Designing a minibinder for a DUF2442 domain-containing protein

The starting design is a three-helix minibinder of 86 residues, lying across strands, loops and helices of its target, a DUF2442 domain-containing protein from Prochlorothrix hollandica. Nothing here is measured by experiment; structures and binding effects alike are computational predictions.

Target sequence: MVPSNTLSAADLEAQIDRAERVAQLADAGEPRAQAAHYDRDTDRVVIQLRDGSVFMFPSRLGQGLAGAAAADLARVEVTPSGIGLHWERLDVDLQVPSLLRGIYGTQAWMARLRGDVG

Starting binder: MRELSEEELEFLREFVEYLKKRVRRYHEEGPLTPEDVEYLYDIGIEYLYYVVEKKGASLDEEFDRFVKFIGYLVLKKALKELEEEQ

This is the structural model for those sequences.
Amino acid sequence: MVPSNTLSAADLEAQIDRAERVAQLADAGEPRAQAAHYDRDTDRVVIQLRDGSVFMFPSRLGQGLAGAAAADLARVEVTPSGIGLHWERLDVDLQVPSLLRGIYGTQAWMARLRGDVG
Amino acid sequence: MRELSEEELEFLREFVEYLKKRVRRYHEEGPLTPEDVEYLYDIGIEYLYYVVEKKGASLDEEFDRFVKFIGYLVLKKALKELEEEQ
């Protein structure tokens, strides 16, 4: 049985407008990477932001990065906008503005990171 | 949406396959929520422009909007399919 939850023309237009507005807000003041690399000695992803600051996090916090081989972690690329980090070998993507807010993956992943204390 | 060229159709197919792969990849670490659709959508947008740059291409505004819209629908559909597998 195909669900009847099909988007109407108005719903489609509204969702497109919402996505564009969210992207526009992200552009307006969101932090962007100039470069990124993996530091094997400290097991950290290091992000050089365009404003000159540096953000780094232990690789094990990133969803899909925990337990990955150093050679694969080292193959990180920054997207043209500077918003995304891409690991082709691991099929992992992370978002720089999200990382700066402490968000390293899906809600289930984040709940596991936070709930493992209790 | 205007009629798509063969090149545009192949680009769209590749983007859709990428999104499906990411949904499965991120589902491996735990259940996906509707809020995760927004997170994965943003990831998909960054991948879209990454691929456009690698190919040396540019997308007209109409195709760009269409690809993004299709990507969003693909993510919602994939989420529902995974929920049914539980």

Binder helix 1 presents basic side chains to the target's Asp91 and Asp93. Helix 2 runs from the target's Thr106 and Gln107, over its strands, to its loop around Pro80. Helix 3 meets the target helix bearing Leu12 and Ile16. Each candidate is made from, and compared with, the incumbent, the best design so far. Mutations are always in the binder.

Problem. What happens with Tyr39→Arg and Ile43→Leu in helix 2, plus Phe69→Ile in helix 3?

Solution. The candidate is a far poorer predicted binder. Originally Tyr39 rests on target Gly105, Ile43 on target Asp93 and Gln95, and Phe69 on target Leu12 and Ile16. Losing two aromatic rings may be costly, but the candidate cannot be placed reliably enough to tell.

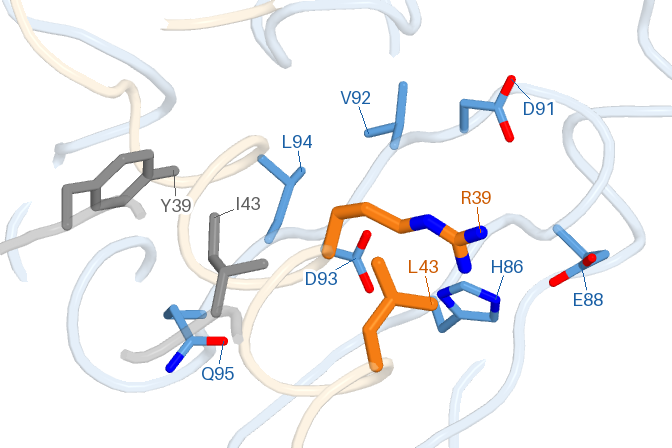
Tyr39→Arg and Ile43→Leu, overlaid on the starting pose near target Asp93 and Gln95, with old side chains gray, new ones orange and target residues blue. In every panel, a dashed line is a polar contact in that particular model; a bond that most other predictions lack is treated as absent in the text.

Problem. How about Glu29→Met, Asp42→Tyr, Tyr47→Glu and Tyr72→Met, spread over all three helices?

Solution. These are expected to reduce affinity greatly. In the incumbent, Glu29 lies against target Gln63 and Trp109, Asp42 grazes target Gln95, Tyr47 covers target His86, and Tyr72 hydrogen-bonds to target Gln15. No dependable complex emerges, so it is only a guess that Glu47 sits badly near the acidic strands.

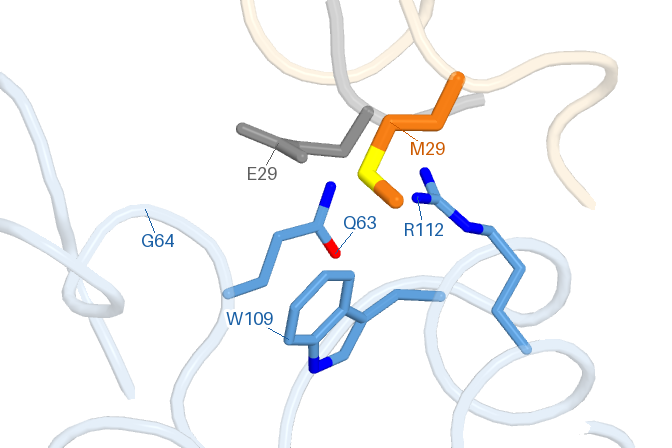
Glu29→Met, overlaid on the starting pose beside target Gln63, Trp109 and Arg112.

Problem. What follows from Tyr26→Trp in helix 1 and Glu35→Asn in helix 2?

Solution. The pair is predicted to impair binding. Trp26 still touches target Thr106 but loses the tyrosine's hydrogen bonds to target Gln63 and the Asp93 backbone. Asn35 gives up a faint contact with target Gln107. The bulkier ring may fit less well, although binder Tyr39 picks up new contacts.

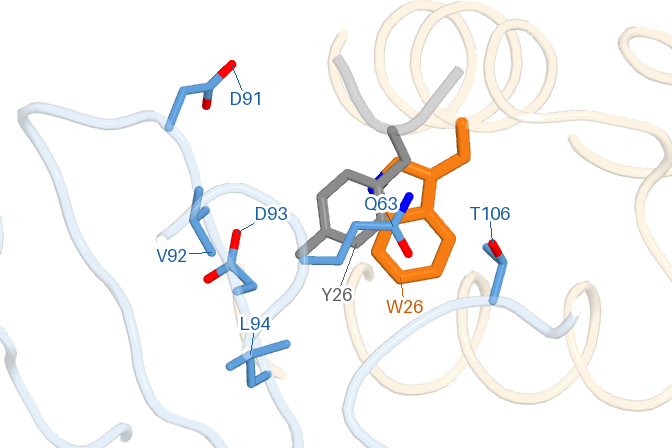
Tyr26→Trp among target Gln63, Asp93 and Thr106.

Problem. How does Arg22→Lys in helix 1 fare with Gly30→Val in the following loop?

Solution. This is expected to be a much weaker binder. Lys22 keeps the salt bridges to target Asp91 and Asp93 but no longer nestles against Asp91, while Val30 gains contact with target Ala108, Trp109 and Arg112. These contacts hardly explain so large a drop. Perhaps the loop needs glycine's flexibility, since nearby binder Tyr26 and Glu29 both lose interactions with target Gln63.

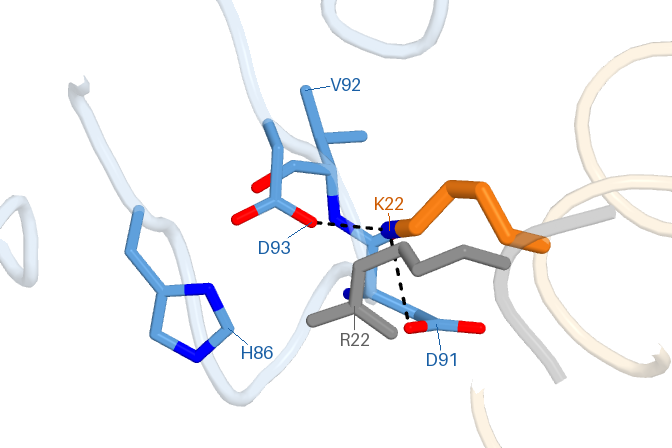
Arg22→Lys beside target Asp91 and Asp93.

Problem. What if helix 1 takes Arg22→Tyr and Glu29→Pro, and helix 2 takes Glu46→Leu and Glu53→Ile?

Solution. Predicted binding is severely impaired, and the binder's position becomes uncertain. The mutations remove the charge that Arg22 offers target Asp91 and Asp93, and the carboxylate with which Glu46 hydrogen-bonds to target Thr79 and Ser81. Proline may also distort helix 1, while the effect of replacing Glu53 beside target Pro80 is unknown.

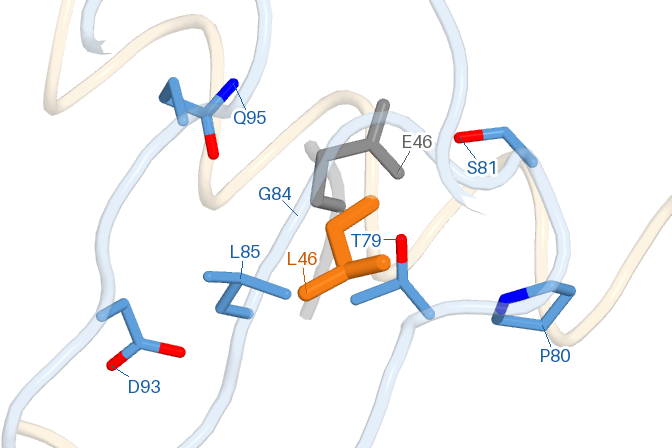
Glu46→Leu, overlaid on the starting pose near target Thr79, Pro80 and Ser81.

Problem. And if Glu46→Leu is paired only with Glu53→Asp?

Solution. The result is a poorer predicted binder. Asp53 still meets target Pro80, whereas Leu46 touches target Ile83 but cannot hydrogen-bond to the target's Thr79 and Ser81. Leaving those hydroxyls without their partner is the likeliest cause, though contacts along binder helix 1 also shift.

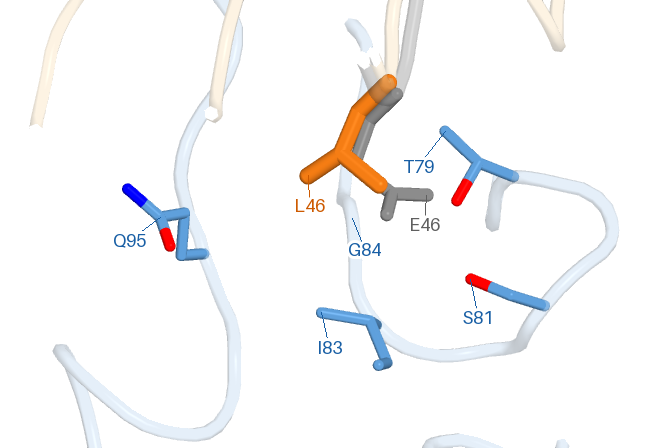
Glu46→Leu facing target Thr79, Ser81 and Ile83.

Problem. What comes of Asp42→Glu and Tyr50→Trp, both in helix 2?

Solution. They are expected to enhance affinity, and this candidate becomes the incumbent. Tyr50 lies against target Glu77 and His86, with a hydrogen bond to the former. Trp50 lacks that bond here but extends over target Thr79 and Pro80 as well. Glu42, like the aspartate, only brushes target Gln95, so the broader indole ring is the more plausible contributor.

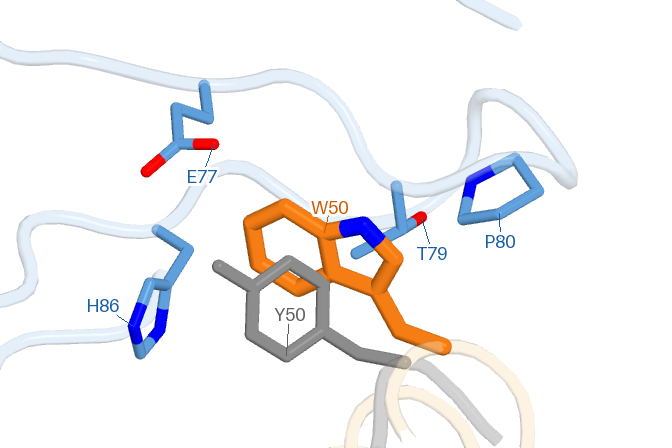
Tyr50→Trp with target Glu77, Thr79, Pro80 and His86.

Problem. What do Asp36→Trp in helix 2 and Phe69→Trp in helix 3 do?

Solution. Affinity is expected to fall sharply. The incumbent's Asp36 fits against target Thr106 and Gln107, hydrogen-bonding to the latter's backbone, and its Phe69 touches target Ile16. Tryptophan cannot accept a hydrogen bond as aspartate does and may crowd either site, but there is no trustworthy arrangement to inspect.

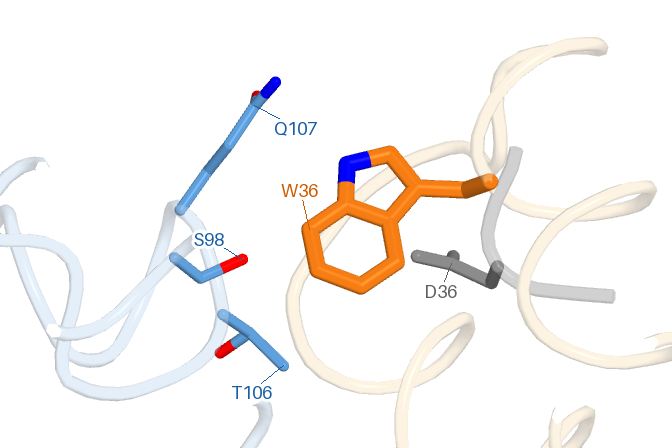
Asp36→Trp near target Ser98, Thr106 and Gln107.

Problem. Where do Lys21→Asn and Arg25→Leu in helix 1, with Lys68→Tyr in helix 3, leave the design?

Solution. It is expected to be a weaker binder. Asn21 loses the salt bridge to target Asp91, and Leu25 loses the arginine's hydrogen bonds to the target backbone at Gly64 and Leu90. Tyr68 touches target Glu20 but cannot pair with its charge as lysine does. All three remove positive charge facing acidic residues, which probably accounts for the decline.

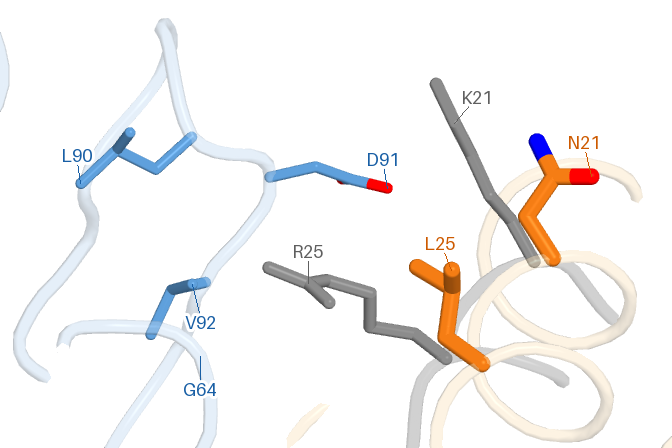
Arg25→Leu and Lys21→Asn opposite target Gly64, Leu90 and Asp91.

Problem. What is the effect of Arg25→His and Tyr26→Thr in helix 1, with Leu32→Thr in the loop?

Solution. Together they are predicted to impair binding greatly. His25 loses the arginine's hold on target Gly64, Leu90 and Asp91. Thr26 keeps contact with target Thr106 but neither of the tyrosine's hydrogen bonds, and Thr32 lets go of that same target threonine. Shortening these neighbouring side chains at once seems to loosen this end of the interface.

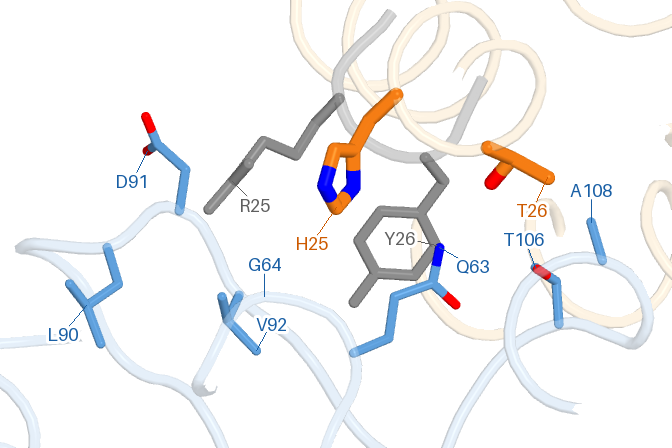
Tyr26→Thr and Arg25→His near target Gln63, Asp91 and Thr106.

Problem. How does a candidate with Arg22→Lys, Tyr39→His, Glu46→Gly and Lys68→Asn compare?

Solution. It is a much poorer predicted binder, with no reliable placement. In the incumbent these positions engage, respectively, the target's Asp91 and Asp93, Gln95 and Gly105, Thr79 and Ser81, and Glu20. Glycine removes hydrogen-bonding groups and may destabilize helix 2, but no single mutation can be blamed.

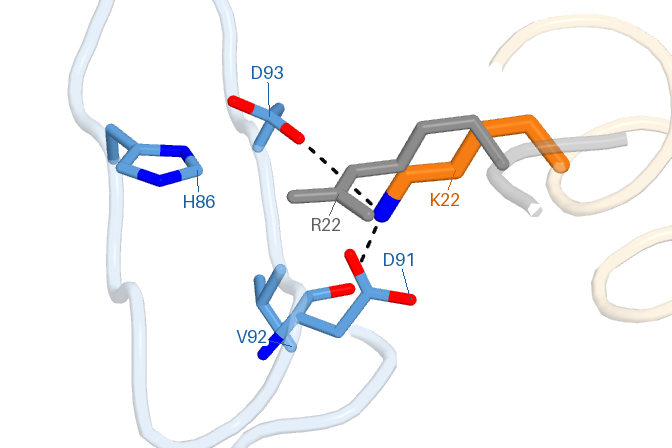
Arg22→Lys with target His86, Asp91 and Asp93.

Problem. What about Lys21→Arg and Tyr26→Ser in helix 1, with Ile45→Met and Glu53→His in helix 2?

Solution. This is a better predicted binder, and all four mutations are carried forward. Arg21 keeps the salt bridge to target Asp91, His53 stays on target Pro80, and position 45 remains off the interface. Ser26 loses the tyrosine's hydrogen bonds and only skims target Gln63 and Thr106. The mutated sites thus offer no clear explanation. The gain may be indirect, as binder Trp50 now hydrogen-bonds to target Glu77 and binder Lys54 forms a salt bridge with it.

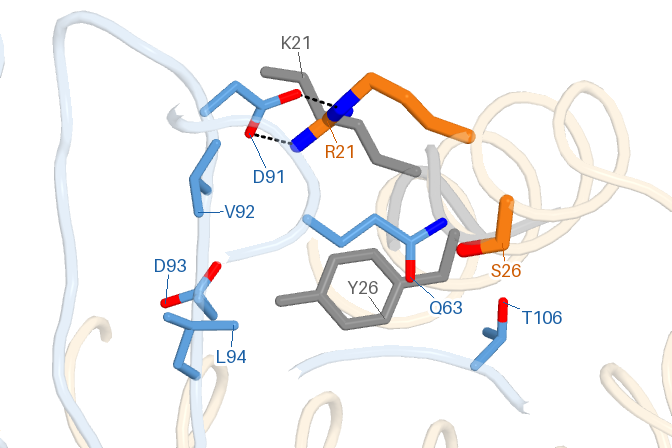
Tyr26→Ser and Lys21→Arg near target Gln63, Asp91 and Thr106.

Problem. What happens when Arg21→Lys and Arg22→Lys are made together?

Solution. Expected affinity is reduced, although the charge is unchanged. Lys21 meets target Asp91 as the arginine does, but Lys22 loses its salt bridge to that residue while keeping the one to target Asp93. Arginine's broad guanidinium group may be better suited to these neighbouring carboxylates.

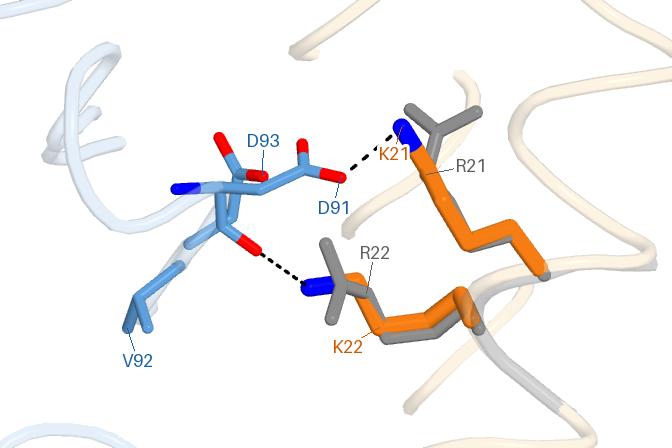
Arg22→Lys and Arg21→Lys over target Asp91, Val92 and Asp93.

Problem. What results from Arg21→Pro in helix 1, with Val37→Met and Trp50→His in helix 2?

Solution. A far weaker binder is expected, and the complex is too uncertain to read. Proline removes the charge paired with target Asp91 and probably disrupts the helix. Histidine offers less surface than Trp50, which spans target Glu77, His86 and Glu88. Val37 has no lasting target contact to lose.

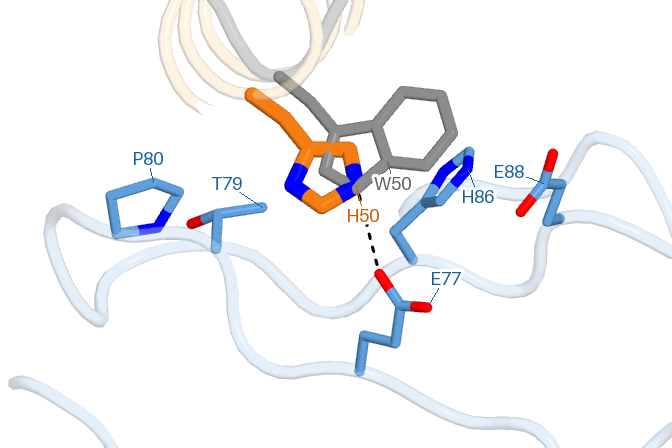
Trp50→His beside target Glu77, His86 and Glu88.

Problem. How do Asp36→Gln and Glu42→Lys in helix 2 combine with Lys76→Glu in helix 3?

Solution. They are predicted to impair binding severely, leaving no well-defined complex. Glutamine may be too long to reproduce the hydrogen bond from Asp36 to the target's Gln107 backbone. Glu42 only grazes target Gln95, and Lys76 target Leu7 and Gln15, yet reversing their charges could matter too.

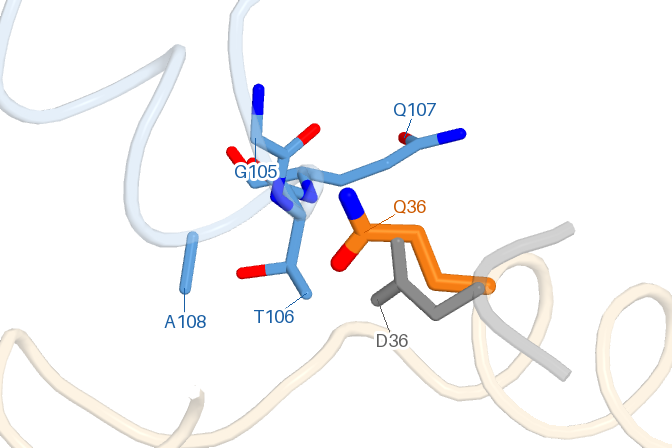
Asp36→Gln, overlaid on the incumbent's pose near target Thr106 and Gln107.

Problem. What should we expect of Glu46→Gln in helix 2, with Arg65→Leu and Lys76→Leu in helix 3?

Solution. The candidate is a far poorer predicted binder. Gln46 preserves the hydrogen bonds to target Thr79 and Ser81. Leu65, however, loses the arginine's salt bridges to target Asp17 and Glu20, Leu76 makes no lasting contact, and binder Phe69 leaves target Leu12. This suggests a loosened helix 3, though the lost charge at position 46 may contribute.

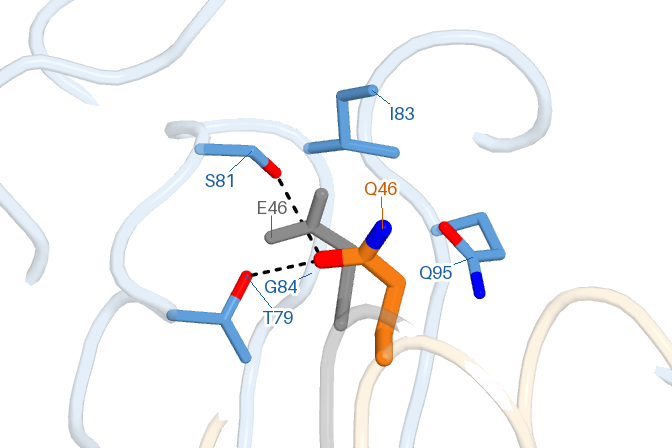
Glu46→Gln facing target Thr79, Ser81 and Ile83.

Problem. What comes of one mutation in each helix: Glu29→Tyr, Ile43→Leu and Glu61→Ala?

Solution. The set is predicted to improve binding and is kept. Tyr29 trades the glutamate's salt bridge to target Arg112 for broad contact with target Gln63, Ala108, Trp109 and Arg112, a patch that appears to suit an aromatic ring. Leu43 adds target Leu94 to its contacts with target Asp93 and Gln95, and binder Ser26 gains a hydrogen bond to target Gln63. Position 61 stays off the interface. Since Ile43→Leu is tolerated here, its companions in the first candidate are the likelier cause of that setback.

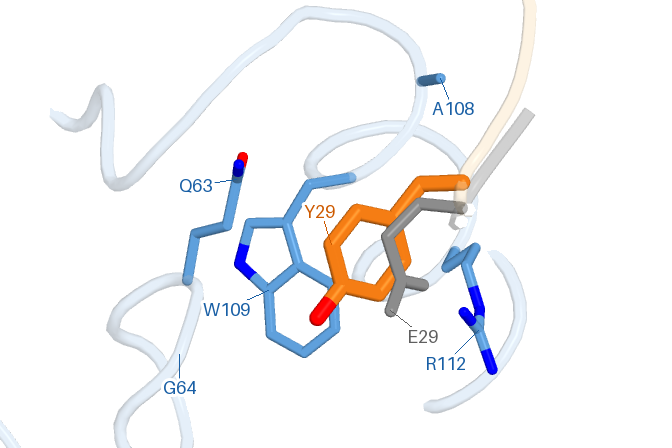
Glu29→Tyr among target Gln63, Ala108, Trp109 and Arg112.

This last candidate is the best overall, a far better predicted binder than the start, with a confidently modelled interface. It carries Lys21→Arg, Tyr26→Ser, Glu29→Tyr, Asp42→Glu, Ile43→Leu, Ile45→Met, Tyr50→Trp, Glu53→His and Glu61→Ala.

Final binder: MRELSEEELEFLREFVEYLKRRVRRSHEYGPLTPEDVEYLYELGMEYLYWVVHKKGASLDAEFDRFVKFIGYLVLKKALKELEEEQ

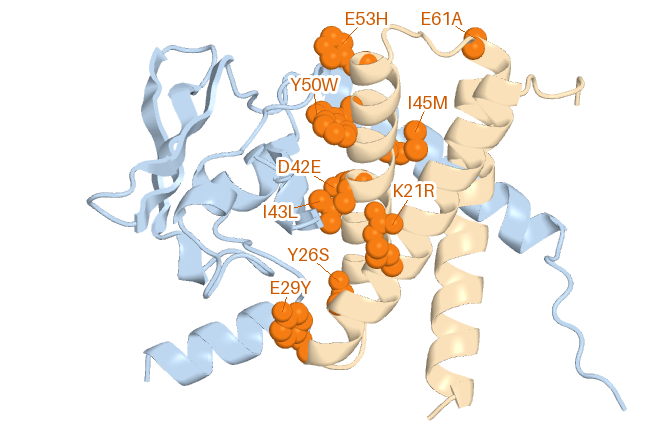
The final complex, with the target pale blue, the binder pale orange and side chains that differ from the start as orange spheres.

What, then, does this target want? Because the mutations come in groups, each preference is an inference. The predictions favor positive charge at binder positions 21, 22 and 25, preferably arginine, facing the acidic patch around target Asp91. They favor large aromatic rings at both ends of the site: Tyr29 against target Trp109, and Trp50 across target Glu77 and His86. Between these, the best design keeps a short hydrogen-bond acceptor, Asp36, at the target's Gln107 backbone, and a longer one, Glu46, at target Thr79 and Ser81, while binder Tyr39, Leu43 and Tyr47 cover the strands. On helix 3, they favor keeping Phe69 against target Leu12 and Ile16, and probably the basic residues at 65 and 68, although their salt bridges are not evident in the final model.

Binder position 26 can be as small as serine. The changes the predictions disfavor are stripping positive charge from helix 1, putting proline or glycine into the helices, enlarging position 36, and making position 46 nonpolar.